# Side-chain swaps in an antibody Fv against prefoldin subunit 1

The target is prefoldin subunit 1 from Phaffomycetaceae.

Target sequence: MDQQLQKNKAELQMVQVQLDRKTVDAKLIDITKEELKSGSNENRVWEGVGKIFLSQSIDEYKDRLNQDQKNIFDQTKAMKIKRDYLTTSLEKTVDSMNSILSGKRPE

Starting Fv, numbered sequentially along each chain: VH: QVQLQQPGAELVQPGTSVRLSCKASGYFSIFLKIHWVKQRPGQGLEWIGEIYPFVGPANYNEKFKTKATLTVDKSSSTAYMQLSSLTSEDSAVYYCTRILYAIRSLPYWGQGTLVTVSA VL: DIQMTQSPASLSASVGETVTITCRASGNDGDSFAWYQQKQGKSPQLLVYNADVLADGVPSRFSGSESGTQYSLKINSLQPEDFGSYYCQHSAQGPLTFGSGTKLELK

Co-folded model of the target and the binder:
Amino acid sequence: MDQQLQKNKAELQMVQVQLDRKTVDAKLIDITKEELKSGSNENRVWEGVGKIFLSQSIDEYKDRLNQDQKNIFDQTKAMKIKRDYLTTSLEKTVDSMNSILSGKRPE
Amino acid sequence: QVQLQQPGAELVQPGTSVRLSCKASGYFSIFLKIHWVKQRPGQGLEWIGEIYPFVGPANYNEKFKTKATLTVDKSSSTAYMQLSSLTSEDSAVYYCTRILYAIRSLPYWGQGTLVTVSA
Amino acid sequence: DIQMTQSPASLSASVGETVTITCRASGNDGDSFAWYQQKQGKSPQLLVYNADVLADGVPSRFSGSESGTQYSLKINSLQPEDFGSYYCQHSAQGPLTFGSGTKLELK
């Protein structure tokens, strides 16, 4: 029982860290898209690729930002499903432990 | 059936602090997430924050980060919310509520504690 | 984070009438959607979960529906016990997001 709880805890903590990272990534994309709207008449932007920067058209960059945003959204949904599975598993474990302590069956 | 027991009322003075309790049925239930919600008279429901002792520290609505402190006492299966530097704006009913993950909603609510801040 | 726009803010109706309350979410991230009833002086009570599933003990005159990011609660043939406040809510895992509420009053 304790070993299963520690495993559930570790998995849930990892999923929460991944969800937090997705939230930051999504916010950065939103900020970048807003900067592109407000400040640029140029057709070119610079992007870091490893240790160098590459010029690309602003339209190509916007398309990649939109694709990244969609990927983050899909990944976030998948991680939320995993989180919900893990939290439901924890809830059932807690209900079982409470039932054993009280002598009642969990529902 | 999960039950969340809260005291009915607290009368407090401005500038002081108050600690509200929420006792959960079931010894191990304190490991599960508890949310706290504020409702001023005639107003809607406002999320204060959550505590999920099994996973990590409390998370707060930014509006309440300096007002509220969420803790748990595992030995008594009781969650606490401390409200600091009370003003008349803190006069409200405060609920604790718990998710049922199987239906992904909040069927479990405490009866609420009416906090009245009066000079 | 998802924002909820609930309408109307208040509604006067007679017993026997049919009313509809709506909430619009700012997006859809796969999280759950619920409706709560709050009678004066009482805690909120779950009415509908997963947008359209009635909670145990809720009369069949209540129904929930979903179309895109718009959610509706319909109450057929209002009864005296149905007057009170209604709240929509997105994501029970947190952060909790509640609509501003609809006060349903007897005409």

Every structure described here, and every gain, loss or lack of change, is computed rather than measured.

## 1. VH A102K

The first swap puts lysine in place of VH A102, a CDR-H3 residue that only grazes target T88 and E91. Predicted affinity rises, and the swap is carried forward.

VH K102 makes a backbone hydrogen bond with target E91. Elsewhere, VH Y52 now packs against target T87 and VH V55 against target Q13, while VL D31 comes near the similarly charged target D84. A positive side chain may suit the surroundings of the acidic E91, although no salt bridge appears.

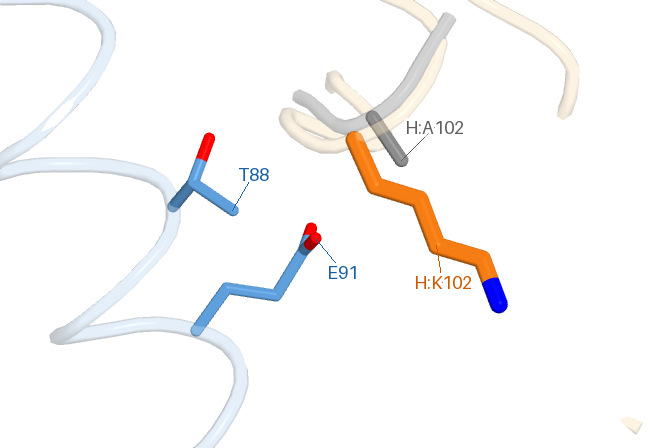
VH A102K beside target T88 and E91, with the old side chain in gray, the new one in orange and target residues in blue. The close-ups each come from a single predicted structure, whose polar contacts are dashed; the text goes by what most predictions agree on, which may be fewer bonds.

## 2. VH L106I and VL Q93K

This step pairs VH L106I with VL Q93K. VH L106, in CDR-H3, has no lasting contact with the target, whereas VL Q93, in CDR-L3, rests against target R83 and hydrogen-bonds to D84 and T87.

The result is a large predicted loss, and the variant cannot be placed reliably on the target. Lysine may disrupt the glutamine's hydrogen bonds and be repelled by R83, but the effects of the swaps cannot be separated.

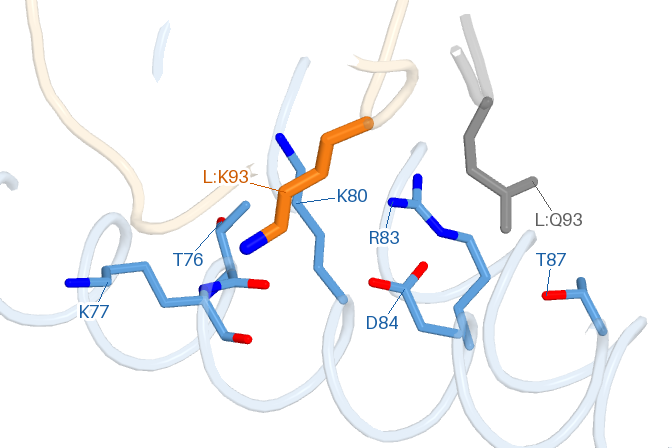
VL Q93K, laid onto the earlier design's pose, near target K80, R83, D84 and T87.

## 3. VL D29W

In CDR-L1, VL D29 lies against target F73 and forms a salt bridge with target K80. With tryptophan in its place, predicted affinity falls sharply.

No dependable complex emerges. An aromatic ring could in principle pair with F73, but the missing charge, the added bulk or both seem to outweigh any such benefit.

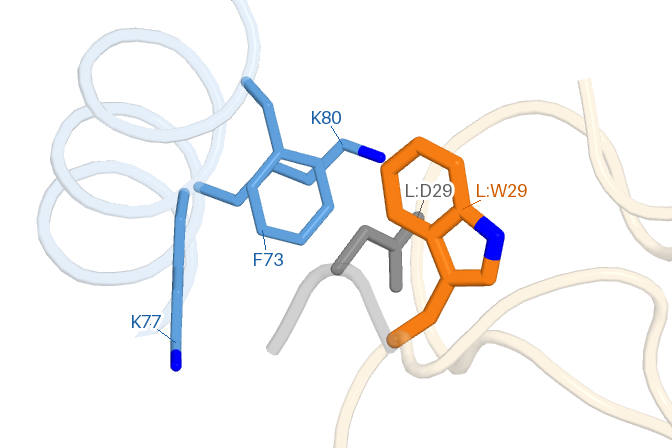
VL D29W with target F73, K77 and K80.

## 4. VL D29I

Isoleucine now replaces the same aspartate, the partner of target F73 and K80. The predicted loss is large, and the binding arrangement is uncertain.

Isoleucine is much smaller than tryptophan, so bulk alone is an unlikely explanation. Neither residue can form a salt bridge with K80, which points to the carboxylate as the important feature.

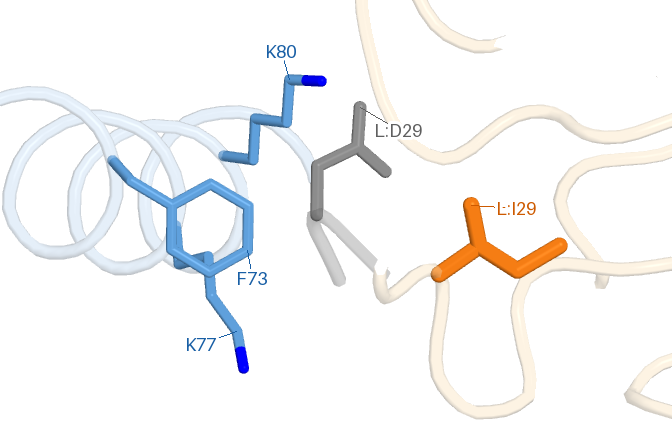
VL D29I, superposed on the earlier design's pose, with target F73, K77 and K80.

## 5. VL D31N

VL D31, also in CDR-L1, packs against target K80 and forms salt bridges with K80 and R83, while sitting near the acidic target D84. The swap to asparagine keeps roughly the same shape without the charge.

Predicted affinity falls. VL N31 holds no steady contact with the target, suggesting that attraction to the basic residues is worth more than relief from repulsion by D84.

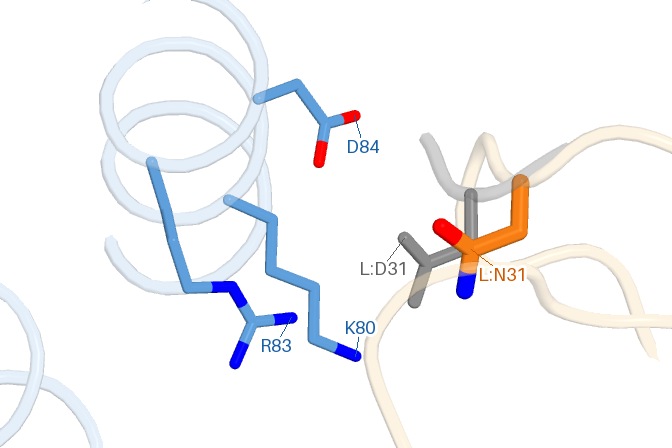
VL D31N with target K80, R83 and D84.

## 6. VH S29K and VH F54R

VH S29K alters a CDR-H1 serine that hydrogen-bonds to target N98. Alongside it, VH F54R alters a CDR-H2 phenylalanine nestled among target L5, N8, K9, L12 and L90.

Together they bring a large predicted loss, with no trustworthy model of the complex. Arginine is plausibly a poor match for a leucine-rich patch bordered by a lysine, though the change at VH 29 may contribute too.

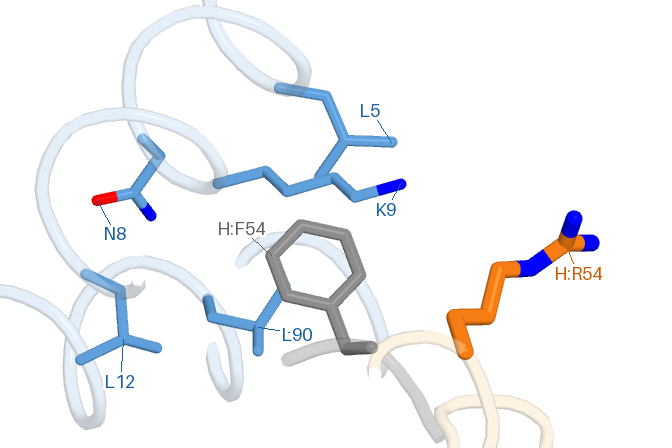
VH F54R, laid onto the earlier design's pose, among target L5, N8, K9, L12 and L90.

## 7. VH F28G

VH F28G strips the side chain from a CDR-H1 residue that packs against target M97 and N98 and makes a backbone hydrogen bond with N98. Predicted affinity falls steeply.

The variant settles into no convincing position. Glycine offers no ring to cover the methionine and also makes a loop more flexible, and either effect could account for the loss.

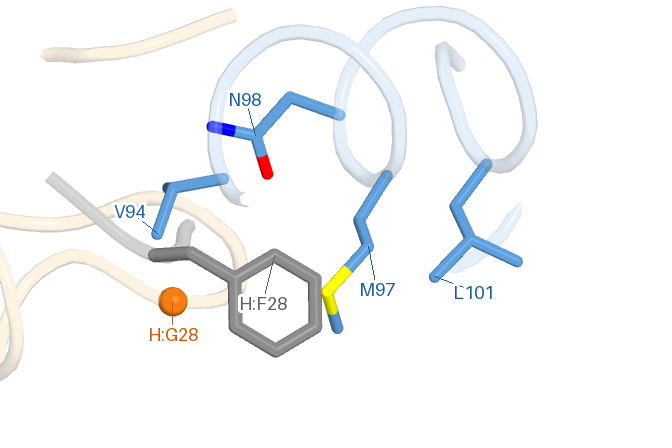
VH F28G with target V94, M97, N98 and L101.

## 8. VL D31K

VL D31K reverses the charge of the aspartate that bridges to target K80 and R83. A large predicted loss follows, deeper than with asparagine, and the new contacts cannot be read with confidence.

The likely reason is that lysine turns attraction into repulsion, for which the nearby target D84 apparently cannot compensate.

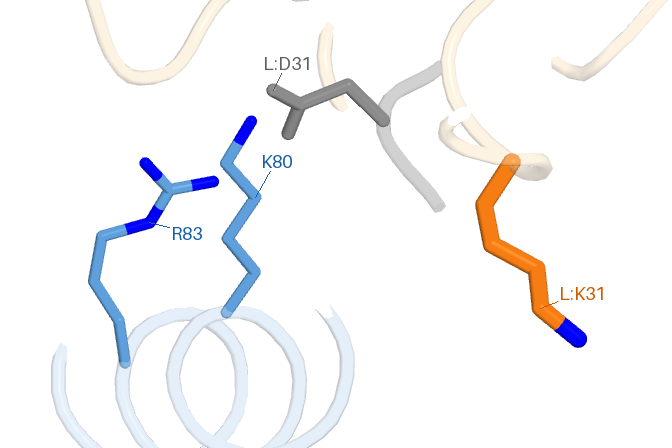
VL D31K, superposed on the earlier design's pose, with target K80 and R83.

## 9. VH S29P and VH L100W

Proline replaces VH S29, the hydrogen-bond partner of target N98, and tryptophan replaces VH L100, a CDR-H3 residue that just brushes target E91. Predicted affinity falls far below that of the best design so far.

The complex is too uncertain to interpret. Proline could distort CDR-H1 and tryptophan could crowd CDR-H3, but this step cannot tell which matters.

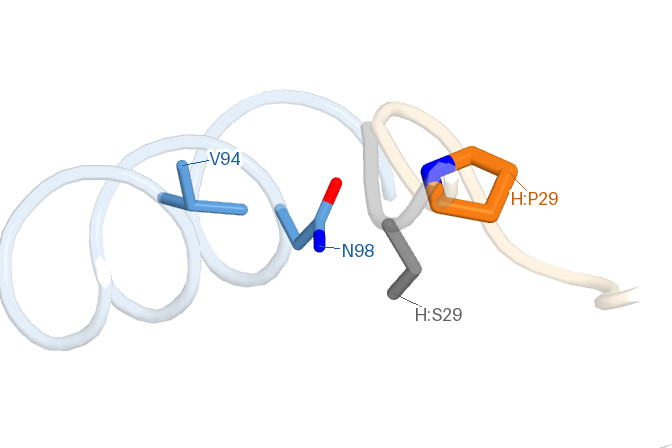
VH S29P with target V94 and N98.

## 10. VL D31G

VL D31G removes the side chain that pairs with target K80 and R83. The outcome is a predicted loss.

VL G31 makes no persistent contact, and the backbone hydrogen bond between VH V55 and target Q13 also disappears. As with asparagine, removing the negative charge seems costly, though less so than reversing it.

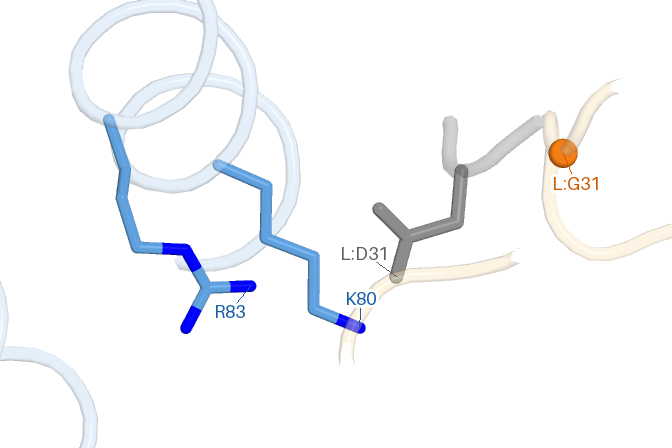
VL D31G with target K80 and R83.

## 11. VH L100K and VL D31S

This step combines VH L100K, at the leucine that lightly touches target E91, with VL D31S, at the aspartate paired with target K80 and R83. Predicted affinity is essentially unchanged, and neither swap is kept.

VH K100 only skims E91, VL S31 only skims K80, and VH Y52 loses its packing against target T87. These contacts do not explain why the salt bridges can go without cost. Lysine near E91 may compensate, or serine may be better tolerated than the other replacements.

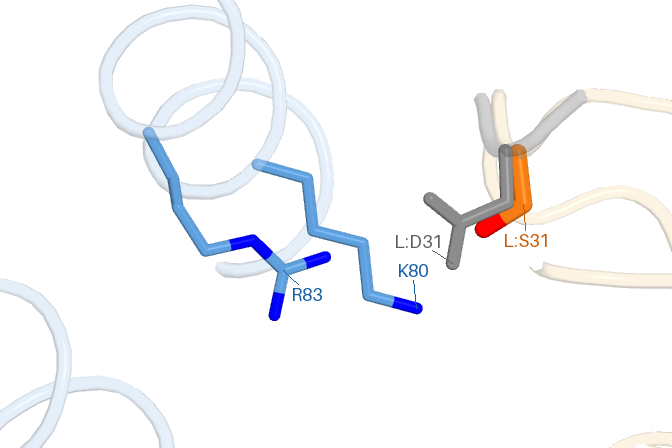
VL D31S with target K80 and R83.

## 12. VH L32F

VH L32, in CDR-H1, sits against target L90 and V94. Swapping it for phenylalanine gives a predicted gain, and the swap joins VH A102K in the best design so far.

VH F32 packs against target E91 and V94. Its neighbours gain contacts too, VH F28 with target V94 and VH F31 with target L5 and V94. Meanwhile, target N98 loses its backbone hydrogen bonds with VH Y27 and F28 and its hydrogen bond with VH S29. The larger ring appears to reseat the loop, favorably trading polar contacts for hydrophobic packing.

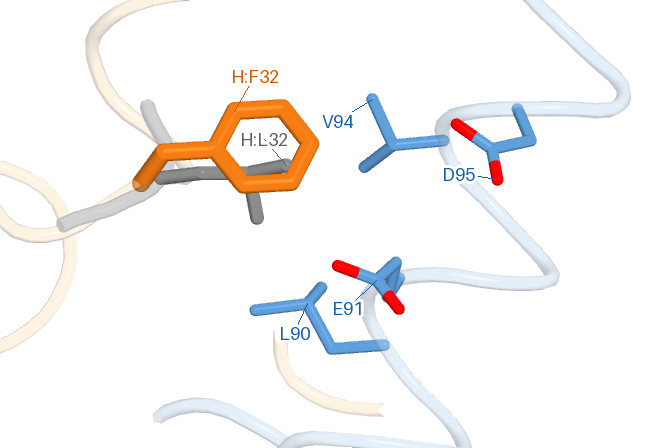
VH L32F with target L90, E91, V94 and D95.

## 13. VL Q93D

VL Q93D shortens and adds a charge to the side chain that leans on target R83 and hydrogen-bonds to D84 and T87. The predicted loss is large, leaving no reliable bound structure.

Although aspartate might attract R83, it would also face the acidic D84, and it cannot donate hydrogen bonds as glutamine does. A neutral amide probably suits this spot of mixed charge, a reading that also fits the lysine variant in step 2.

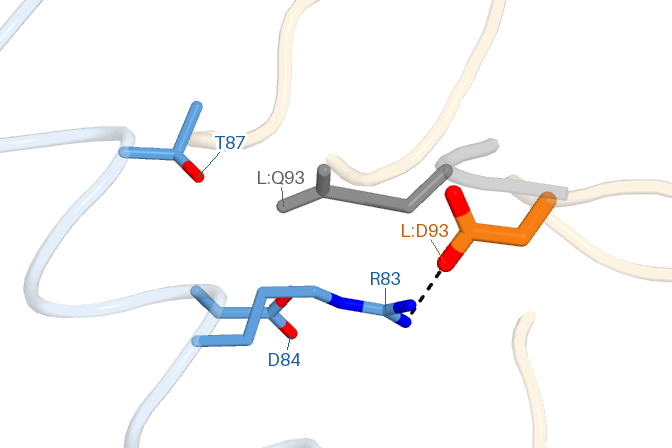
VL Q93D with target R83, D84 and T87.

## 14. VH Y101E and VL G94A

VH Y101E changes a CDR-H3 tyrosine that packs against target T87 and E91 and makes a backbone hydrogen bond with E91. VL G94A adds a methyl group to a CDR-L3 glycine in faint contact with target R83.

Predicted affinity falls sharply, and the Fv's placement becomes doubtful. Exchanging a ring for a negative charge beside E91 is a plausible cause, but alanine could also strain a turn that needs glycine.

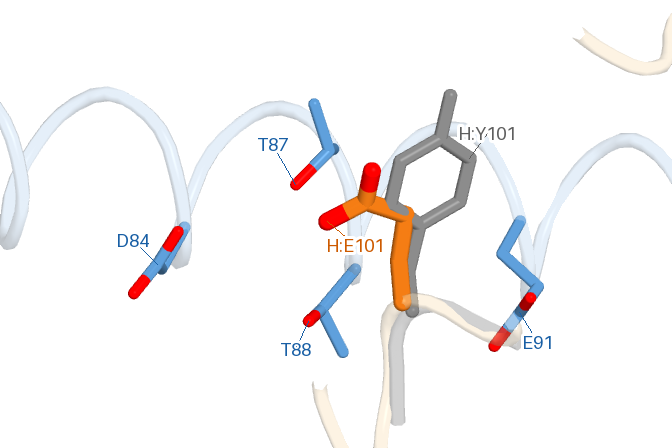
VH Y101E, laid onto the earlier design's pose, with target D84, T87, T88 and E91.

## 15. VL D29N

VL D29N converts the aspartate that touches target F73 and bridges to K80 into its neutral amide. It produces a large predicted loss, with no well-defined complex.

Asparagine preserves size and polarity, yet fares as poorly as tryptophan and isoleucine. The simplest inference is that this position needs its negative charge.

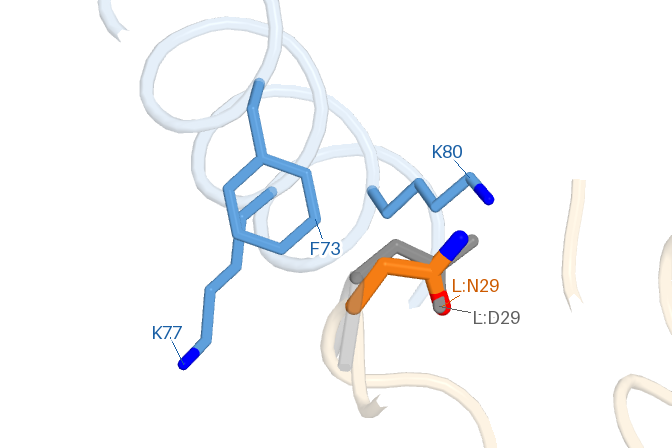
VL D29N with target F73, K77 and K80.

## 16. VH L100I and VH Y101F

VH L100I and VH Y101F change adjacent CDR-H3 residues. In the best design so far, the leucine packs against target E91, while the tyrosine lies on target T87 and E91 and makes a backbone hydrogen bond with E91. Predicted affinity rises, and both swaps are carried forward.

VH F101 keeps the tyrosine's contacts and adds a backbone hydrogen bond with target T88, whereas VH I100 only grazes E91. VH F32 no longer packs against target E91 and V94, nor VH V55 against target Q13. The tyrosine hydroxyl seems dispensable, and the loop may sit better on the helix, but neither swap can be credited alone.

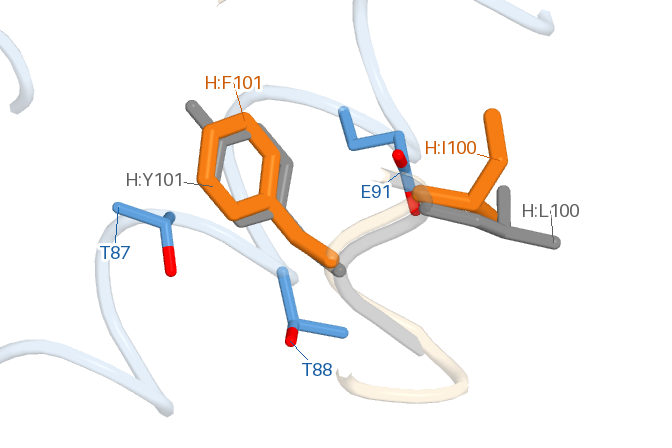
VH Y101F and VH L100I with target T87, T88 and E91.

## 17. VH Y52N

At this stage VH Y52, in CDR-H2, makes only glancing contact with target L12, T87 and L90. When asparagine replaces it, predicted affinity falls steeply and no credible binding mode remains.

Such light contacts do not explain so large an effect. The ring may support neighbouring binder residues or help to shield the hydrophobic patch.

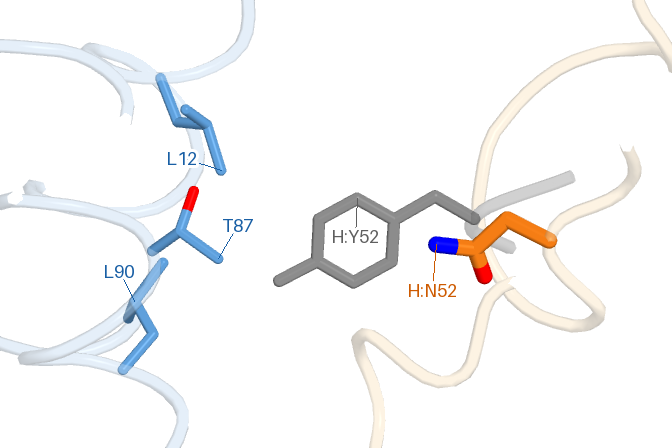
VH Y52N with target L12, T87 and L90.

## 18. VH Y52D and VH F101I

VH Y52D replaces the tyrosine that brushes target L12, T87 and L90. VH F101I replaces the phenylalanine that lies on target T87 and E91 and makes backbone hydrogen bonds with T88 and E91.

The pair gives a large predicted loss, and its contacts remain unresolved. Step 17 suggests that removing the ring at VH 52 could be enough, so the effect of isoleucine at VH 101 is unknown.

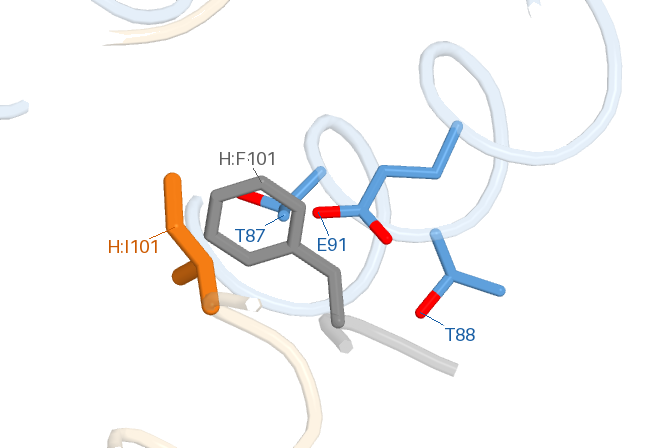
VH F101I with target T87, T88 and E91.

## The best design and what the target favors

The best design overall comes from step 16 and carries VH L32F, L100I, Y101F and A102K, with VL unchanged. It shows a large predicted gain over the start, and its interface is modelled with moderate confidence.

Final design: VH: QVQLQQPGAELVQPGTSVRLSCKASGYFSIFFKIHWVKQRPGQGLEWIGEIYPFVGPANYNEKFKTKATLTVDKSSSTAYMQLSSLTSEDSAVYYCTRIIFKIRSLPYWGQGTLVTVSA VL: DIQMTQSPASLSASVGETVTITCRASGNDGDSFAWYQQKQGKSPQLLVYNADVLADGVPSRFSGSESGTQYSLKINSLQPEDFGSYYCQHSAQGPLTFGSGTKLELK

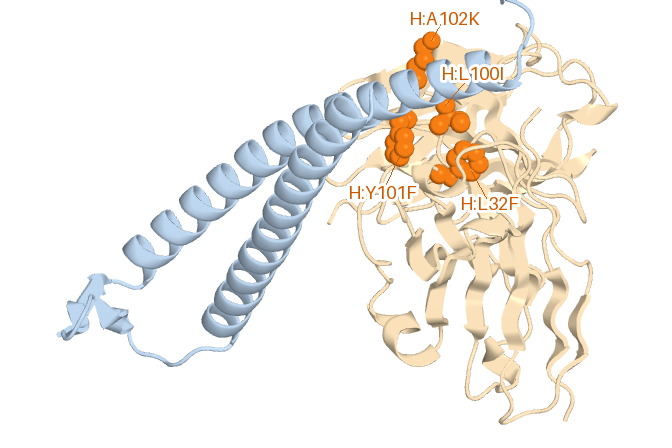
The whole final complex, with the target in pale blue, the binder in pale orange and the side chains that differ from the start as orange spheres.

The predictions favor a binder that matches distinct regions of this helical surface. At the basic patch of target K80 and R83, they favor aspartate at VL 29 and VL 31. VL 29 tolerates none of the replacements tried, while VL 31 is somewhat more forgiving, since serine breaks even in company with VH L100K. Nearby, the neutral VL Q93 hydrogen-bonds to target D84 and T87, and VH R104, which is never varied, forms a salt bridge with D84.

Around target T87, T88 and E91, the favored CDR-H3 has isoleucine and phenylalanine together at VH 100 and 101, followed by lysine at VH 102. It engages the helix through ring packing and backbone hydrogen bonds.

Across the hydrophobic surface of target L5, L12, L90, V94, M97 and L101, the modelled interface rests on the nonpolar VH F28, F31, F54 and V55. Aromatic rings are also favored at VH 32 and VH 52, even though neither packs firmly against the target in the final model. Hydrogen bonds to target N98 appear expendable when packing improves in exchange.

The predictions argue against neutralizing the CDR-L1 aspartates, reversing the charge at VL 31, placing an acid at VL 93, or removing the rings at VH 28 and VH 52. Lysine at VL 93 and charged residues at VH 54 or VH 101 also look unfavorable, although that evidence comes only from paired swaps.